# Substitutions in a minibinder against a bacterial VOC family protein

The starting design is a 73-residue minibinder that lays its first helix across strands and loops of its target, a bacterial VOC family protein.

Target sequence: MSEVIPYLYIKGAAKAIEFYTRAFGARETYARITDGDGRVGHAEITIGASTLMLADEHPEIGVVSPATLGGSHMSFFVAVPDVDDMVKQAVAAGGRLSRPVENKFYGHRAGEITDPFGYRWTLSTKIEDVSEDEVQRRAKEEQKKRAASA

Starting design: SADLERFLEGWQSYMTRQLKRTPARDRPGLLARMMRDMRRSAREAGFAGPDFERGARRLEREMQEFIRELARQ

Predicted starting complex, target first:
Amino acid sequence: MSEVIPYLYIKGAAKAIEFYTRAFGARETYARITDGDGRVGHAEITIGASTLMLADEHPEIGVVSPATLGGSHMSFFVAVPDVDDMVKQAVAAGGRLSRPVENKFYGHRAGEITDPFGYRWTLSTKIEDVSEDEVQRRAKEEQKKRAASA
Amino acid sequence: SADLERFLEGWQSYMTRQLKRTPARDRPGLLARMMRDMRRSAREAGFAGPDFERGARRLEREMQEFIRELARQ
């Protein structure tokens, strides 16, 4: 086993590639396979050091997208040099900031983009070296804060 | 190579979906066309040589068996 490669089924995959290019600097590794109606039959892209595959959905054979399902059950995590710049770039490309960018107790500044196709992307920048013990201590403090606010 | 394997896997995934969406009588002709398209795309992507030819023949045999499998459903 070498690596896990996500395969995304998307309603409007050609537009999704445009979005991922503008938002995350995605690049196609080979020419996409196009159906006769212009839909994407298969594409492979890179985002940073990672490979993703994608295609348009075909609900008639049980291949469905988040748009058809009513949401996505997962999120991608991307370590980025500057989360504020990347969020700005992703929103300008058409994404929606679905969780605000904040400094997290574990030494990252992170936020979440929901893309126009229903996939979620957590973007994170490391801003502090935090030891494992200190992360655990801060995690307990966060739990106390949340319990007090409930 | 890992690049060649991913390329062939992508075509296999695409071919599988197209064959499922195609009437049984048209599947052999569609497979022949998709194999030609795959080989053209491979040339453009720089895939060639004995490893490519072995992978391409394996893919074709697997898709021919898939057509027979669909006919049994």
């Amino acid at each position: 086993m070498s690596e896990v490669i996500p395969y995304l089924y998307i309603k409007g995959a050609a537009k999704a590639i445009e979005f991922y290019t503008r938002a995350f600097g995605a690049r196609e590794t080979y020419a996409r396979i196009t159906d006769g109606d212009g839909r994407v039959g298969h594409a492979e892209i890179t985002i940073g050091a990672s490979t993703l595959m994608l295609a348009d959905e075909h609900p008639e054979i049980g291949v469905v997208s988040p748009a058809t399902l009513g949401g996505s059950h997962m999120s991608f995590f991307v370590a980025v040099p500057d989360v504020d710049d990347m969020v700005k770039q992703a929103v300008a490309a058409g994404g929606r900031l679905s969780r605000p960018v904040e400094n997290k107790f574990y030494g990252h500044r992170a936020g979440e983009i929901t893309d126009p196709f229903g996939y979620r992307w957590t973007l994170s920048t490391k801003i502090e070296d935090v030891s494992e013990d200190e992360v655990q201590r801060r995690a307990k403090e966060e739990q106390k804060k949340r319990a007090a606010s409930a | 190579s890992a690049d060649l394997e991913r390329f062939l896997e992508g075509w296999q995934s695409y071919m599988t979906r197209q064959l499922k969406r195609t009437p049984a009588r048209d599947r052999p002709g569609l497979l022949a066309r998709m194999m030609r398209d795959m080989r053209r795309s491979a040339r453009e992507a720089g895939f060639a040589g004995p490893d490519f030819e072995r992978g391409a023949r394996r893919l074709e045999r697997e898709m021919q068996e898939f057509i027979r499998e669909l006919a049994r459903q």

Along helix 1, binder R6 meets the target's strands, while F7, W11 and Y14 rest on the target loop residues Y30, I33 and G41. Further on, binder R17, K20 and R21 gather around target I61. Binder F47, in a loop, also lies against target Y30.

All structures and outcomes here are computed, and none has been checked by experiment. Each round makes one substitution in the best design so far.

## Round 1: R21L

Binder R21 packs against target H58 and I61, hydrogen bonds to H58 and forms a salt bridge with E60, but also sits near target R39. Leucine here is predicted to be beneficial and is carried forward. L21 lies against target H58, E60 and I61. Relief of charge repulsion with R39, with packing preserved, may outweigh the lost polar bonds.

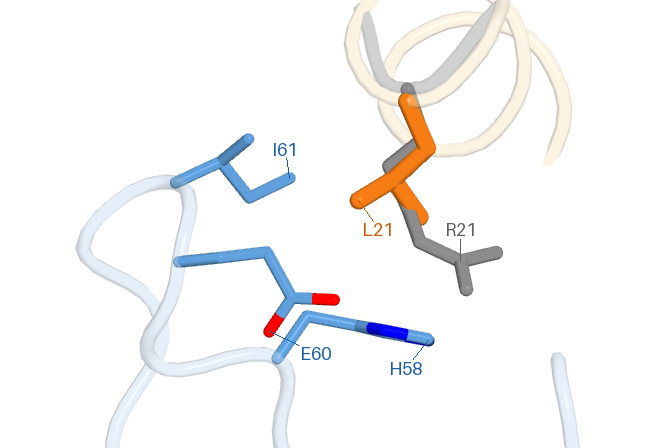
R21L with target H58, E60 and I61, showing the old side chain in gray, the new one in orange and target residues in blue. Only one of the repeated predictions is pictured each time, with dashes for its possible hydrogen bonds; the text counts only contacts that most of the models share.

## Round 2: D3R

Binder D3, early in helix 1, has no lasting contact with the target. With arginine, predicted affinity increases, and the substitution is kept. R3 only grazes target T29, so direct contacts explain little, though a positive charge may better suit a target with acidic residues such as E44.

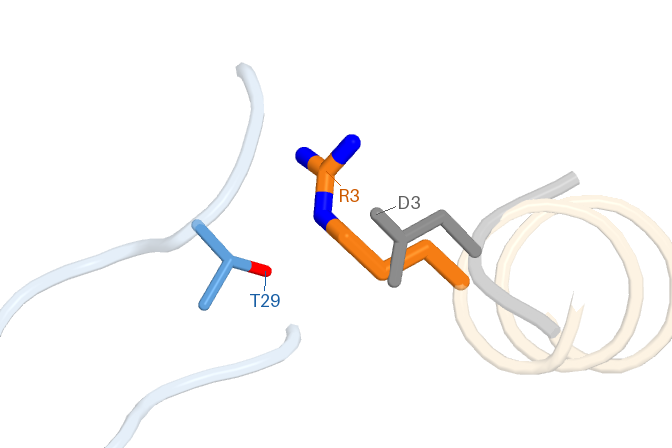
D3R with target T29.

## Round 3: R17L

Binder R17 hydrogen bonds to target Y7 and the backbone of G41, and packs against target Y9, I61 and V63. Leucine is predicted to be strongly deleterious and is dropped. L17 merely brushes target Y9, H58, I61 and V63. A short nonpolar side chain probably fits this partly polar site poorly.

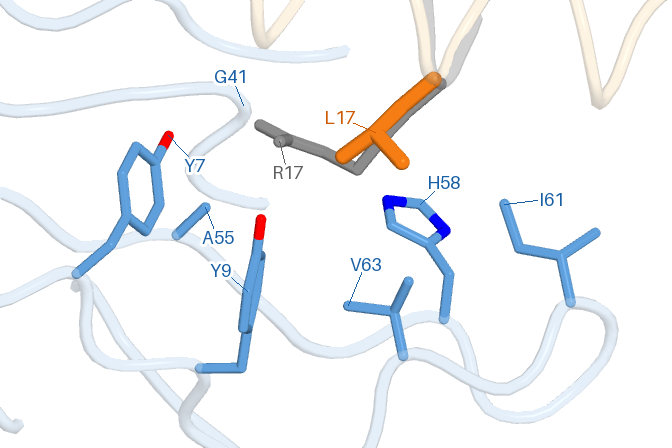
R17L with target residues including Y7, Y9, G41, I61 and V63.

## Round 4: Y14L

Binder Y14 rests on target I33 and G41 and hydrogen bonds to D35. The leucine variant is predicted to bind far worse, so tyrosine stays. L14 still reaches I33 and G41 but has no bond to D35. Losing the broad ring, its hydroxyl or both is the likely cost.

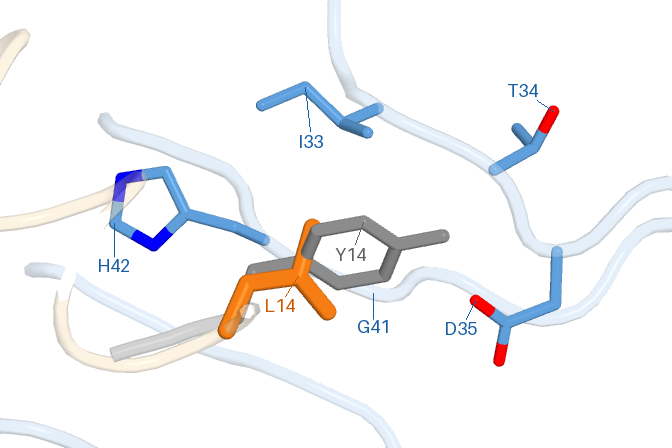
Y14L with target I33, T34, D35, G41 and H42.

## Round 5: Y14R

Arginine now replaces the same binder tyrosine, beside target I33, D35 and G41. Predicted affinity decreases sharply, and the substitution is discarded. R14 keeps the packing with I33 and G41 and forms a salt bridge with D35. Since a polar link to D35 does not rescue the position, both variants suggest that the aromatic ring matters.

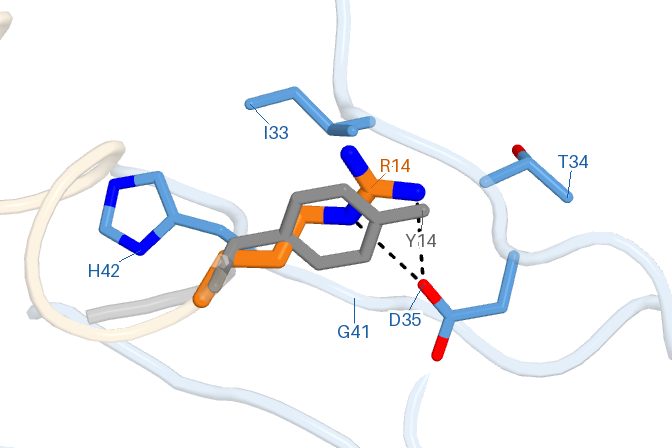
Y14R with target I33, T34, D35, G41 and H42.

## Round 6: R17N

Binder R17, which links target Y7 and G41 to the loop around I61, becomes asparagine. The change is predicted to be neutral, and arginine is retained. N17 contacts only target I61, so the contacts do not explain the tolerance. Set against leucine, this suggests that polarity matters more here than arginine's particular hydrogen bonds.

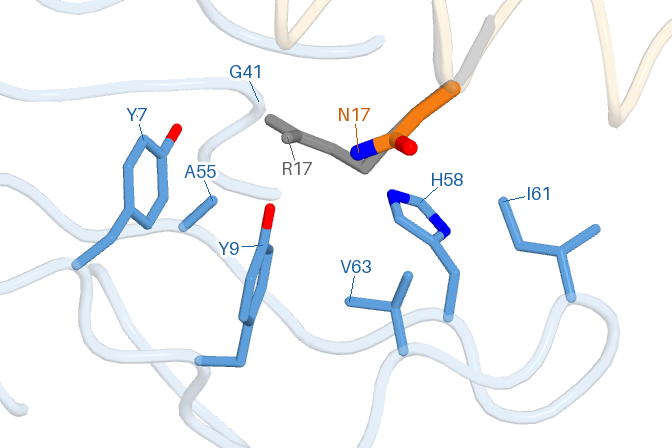
R17N with target residues including Y7, Y9, G41, I61 and V63.

## Round 7: F7H

Binder F7 lies against target Y30. Histidine in its place is predicted to destabilize the complex and is not kept. H7 still meets Y30, but binder R6 loses its packing against target E44. The smaller, more polar ring may seat this end of the helix less well.

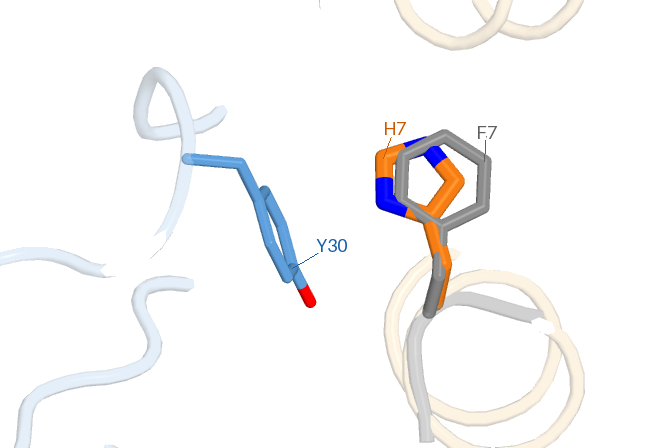
F7H with target Y30.

## Round 8: K20L

Binder K20, late in helix 1, leans on target I61. Leucine is predicted to be tolerated, with no gain, so lysine stays. L20 makes the same contact, which suggests that it depends on the side chain's carbon atoms and needs no charge.

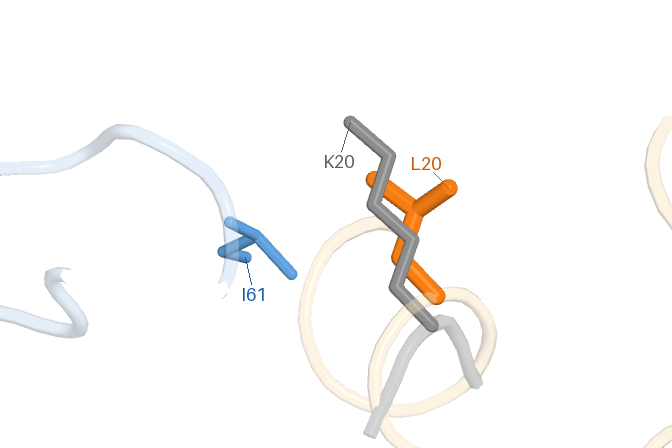
K20L with target I61.

## Round 9: G10T

Binder G10, midway along helix 1, makes only glancing contact with target H42. Threonine is predicted to be highly damaging and is rejected. T10 packs against H42, and binder R6 gains a salt bridge with target E3. However, R6 stops packing against target E44, and binder R17 against target Y9 and I61. Changes on both sides suggest that the added bulk shifts the helix.

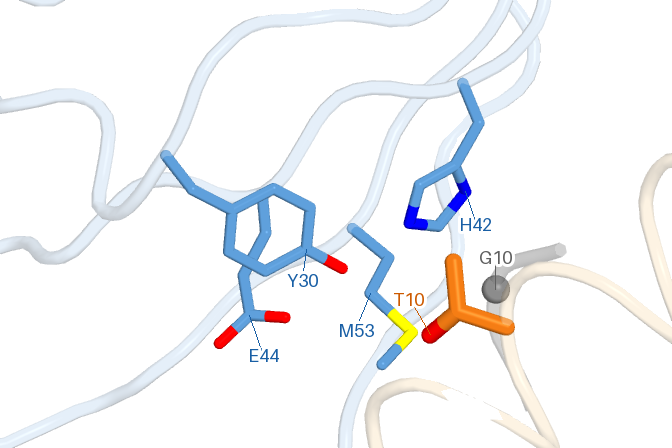
G10T with target Y30, H42, E44 and M53.

## Round 10: Q18M

Binder Q18, in helix 1, skims target D35 and H58. With methionine, predicted affinity is essentially unchanged, and glutamine remains. M18 holds no consistent target contact, so the original light contacts probably contribute little.

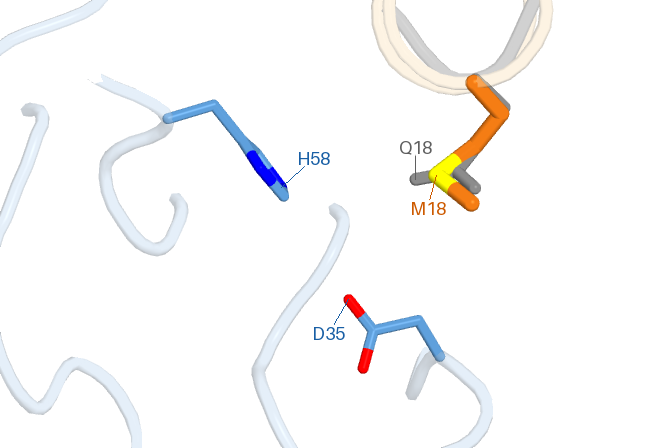
Q18M with target D35 and H58.

## Round 11: K20R

Arginine replaces binder K20, whose partner is target I61. The substitution is predicted to be neutral and is not carried forward. R20 keeps the packing and adds a hydrogen bond to the I61 backbone. Such a bond may bring little net benefit where water can do the same job.

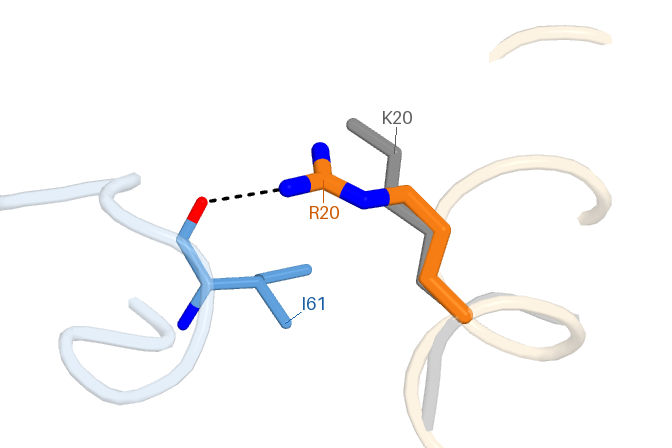
K20R with target I61.

## Round 12: M35Q

Binder M35 lies in helix 2 and has no persistent target contact. Glutamine is predicted to be tolerated without improving on the best design so far, which keeps methionine. Q35 does not engage the target either, consistent with a position outside the interface.

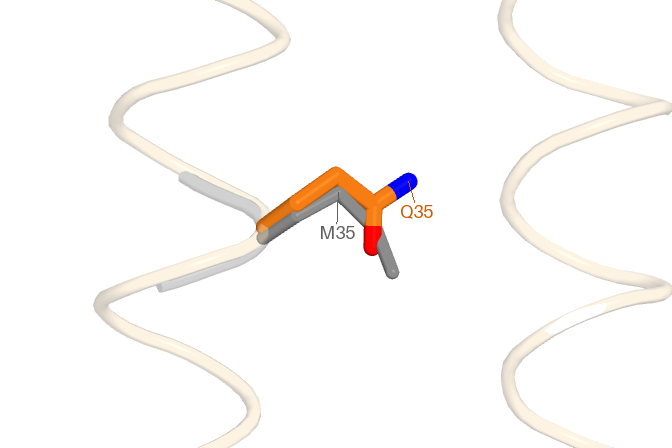
M35Q, with no target residue near enough to be drawn.

## Round 13: E9F

Binder E9, in helix 1, has no regular partner on the target. Phenylalanine is predicted to be advantageous and joins R21L+D3R in the best design so far. F9 packs against target Y7 and M53, both in strands. This new hydrophobic contact apparently outweighs two losses: the hydrogen bond from binder Y14 to target D35, and the packing of binder R17 against target Y9.

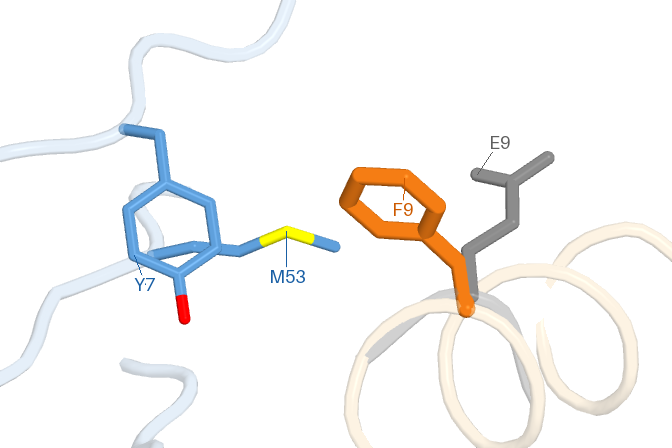
E9F with target Y7 and M53.

## Round 14: F47L

Binder loop residue F47 touches target Y30 in the starting design but has no stable target contact in the best design so far. The leucine variant is predicted to bind about equally well and is not adopted. L47 also stays clear of the target, so this side chain seems to add little to the interface.

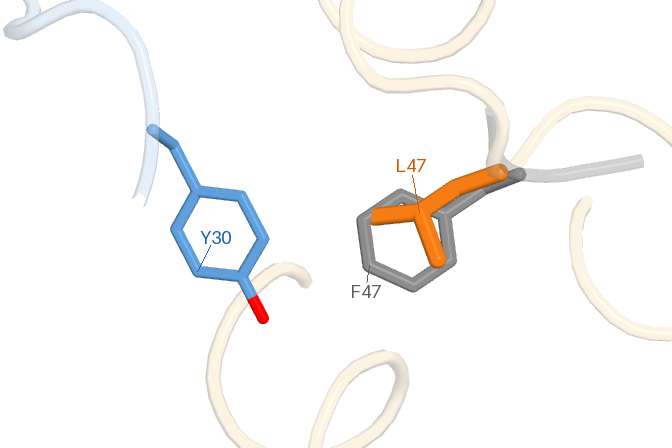
F47L with target Y30.

## Round 15: G10L

Binder G10 now lightly touches target I33 and H42. Leucine is predicted to be severely deleterious, so glycine stays. The binder can no longer be placed on the target with confidence, leaving no contacts to interpret. Together with threonine, this suggests that the helix passes too close to the target here to fit a bulky side chain.

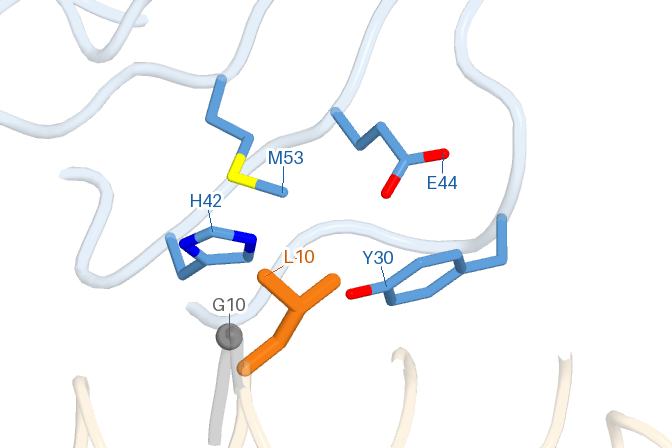
G10L with target Y30, H42, E44 and M53.

## Round 16: R17W

Binder R17 still hydrogen bonds to target Y7 and the G41 backbone, and lies against I61 and V63. With tryptophan, predicted affinity decreases, and the substitution is dropped. W17 keeps that packing but neither bond. Binder K20 and L21 also lose their packing with target I61, and L21 with H58. The large, mostly nonpolar ring may both mismatch the site and displace its neighbours.

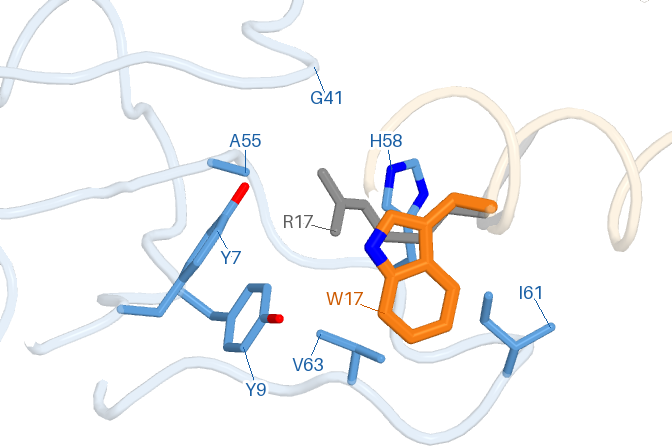
R17W with target residues including Y7, G41, H58, I61 and V63.

## Round 17: R6Q

Binder R6 stretches over target I5, E44 and M53 and forms a salt bridge with E44. The glutamine variant is predicted to bind worse and is set aside. Q6 still packs against I5 and M53, and hydrogen bonds to E44. A neutral amide is probably a weaker partner for this carboxylate than the longer, charged arginine.

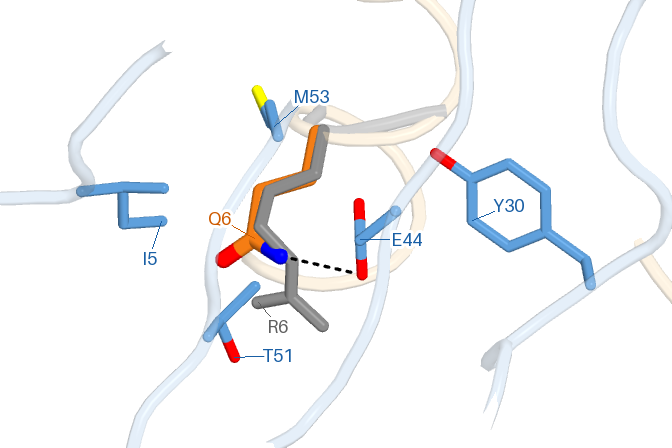
R6Q with target I5, Y30, E44, T51 and M53.

## Final design: D3R+E9F+R21L

The best design overall carries D3R+E9F+R21L. It is predicted to bind far better than the starting design, and its interface is modelled with confidence.

Final sequence: SARLERFLFGWQSYMTRQLKLTPARDRPGLLARMMRDMRRSAREAGFAGPDFERGARRLEREMQEFIRELARQ

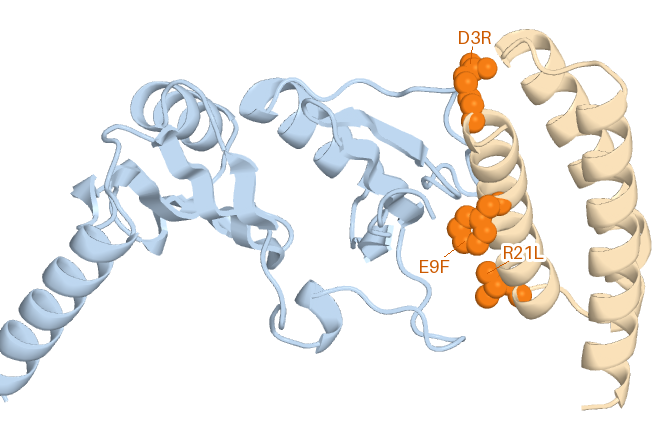
The whole final complex, with the target in pale blue, the binder in pale orange and side chains that differ from the start as orange spheres.

## What this target wants from a binder

The predictions favor an interface carried by one closely seated helix. Over the target's strands, they favor arginine at binder position 6, paired with target E44, and phenylalanine at 9, covering target Y7 and M53. Along the target's loops, they favor phenylalanine at binder position 7 against Y30, tyrosine at 14 against I33, D35 and G41, and leucine at 21 against H58, E60 and I61. Binder W11 also rests on target I33, but no substitution tests it.

Binder position 17 appears to need a polar side chain, with arginine and asparagine faring alike. Arginine is preferred to aspartate at 3 despite little direct contact. Binder positions 18, 20, 35 and 47 accept the substitutions tried without predicted gain.

The predictions argue against adding bulk at binder G10, giving up the aromatic ring at 14, or placing leucine or tryptophan at 17. They also disfavor histidine at 7, glutamine at 6, and arginine at 21, where it sits close to target R39.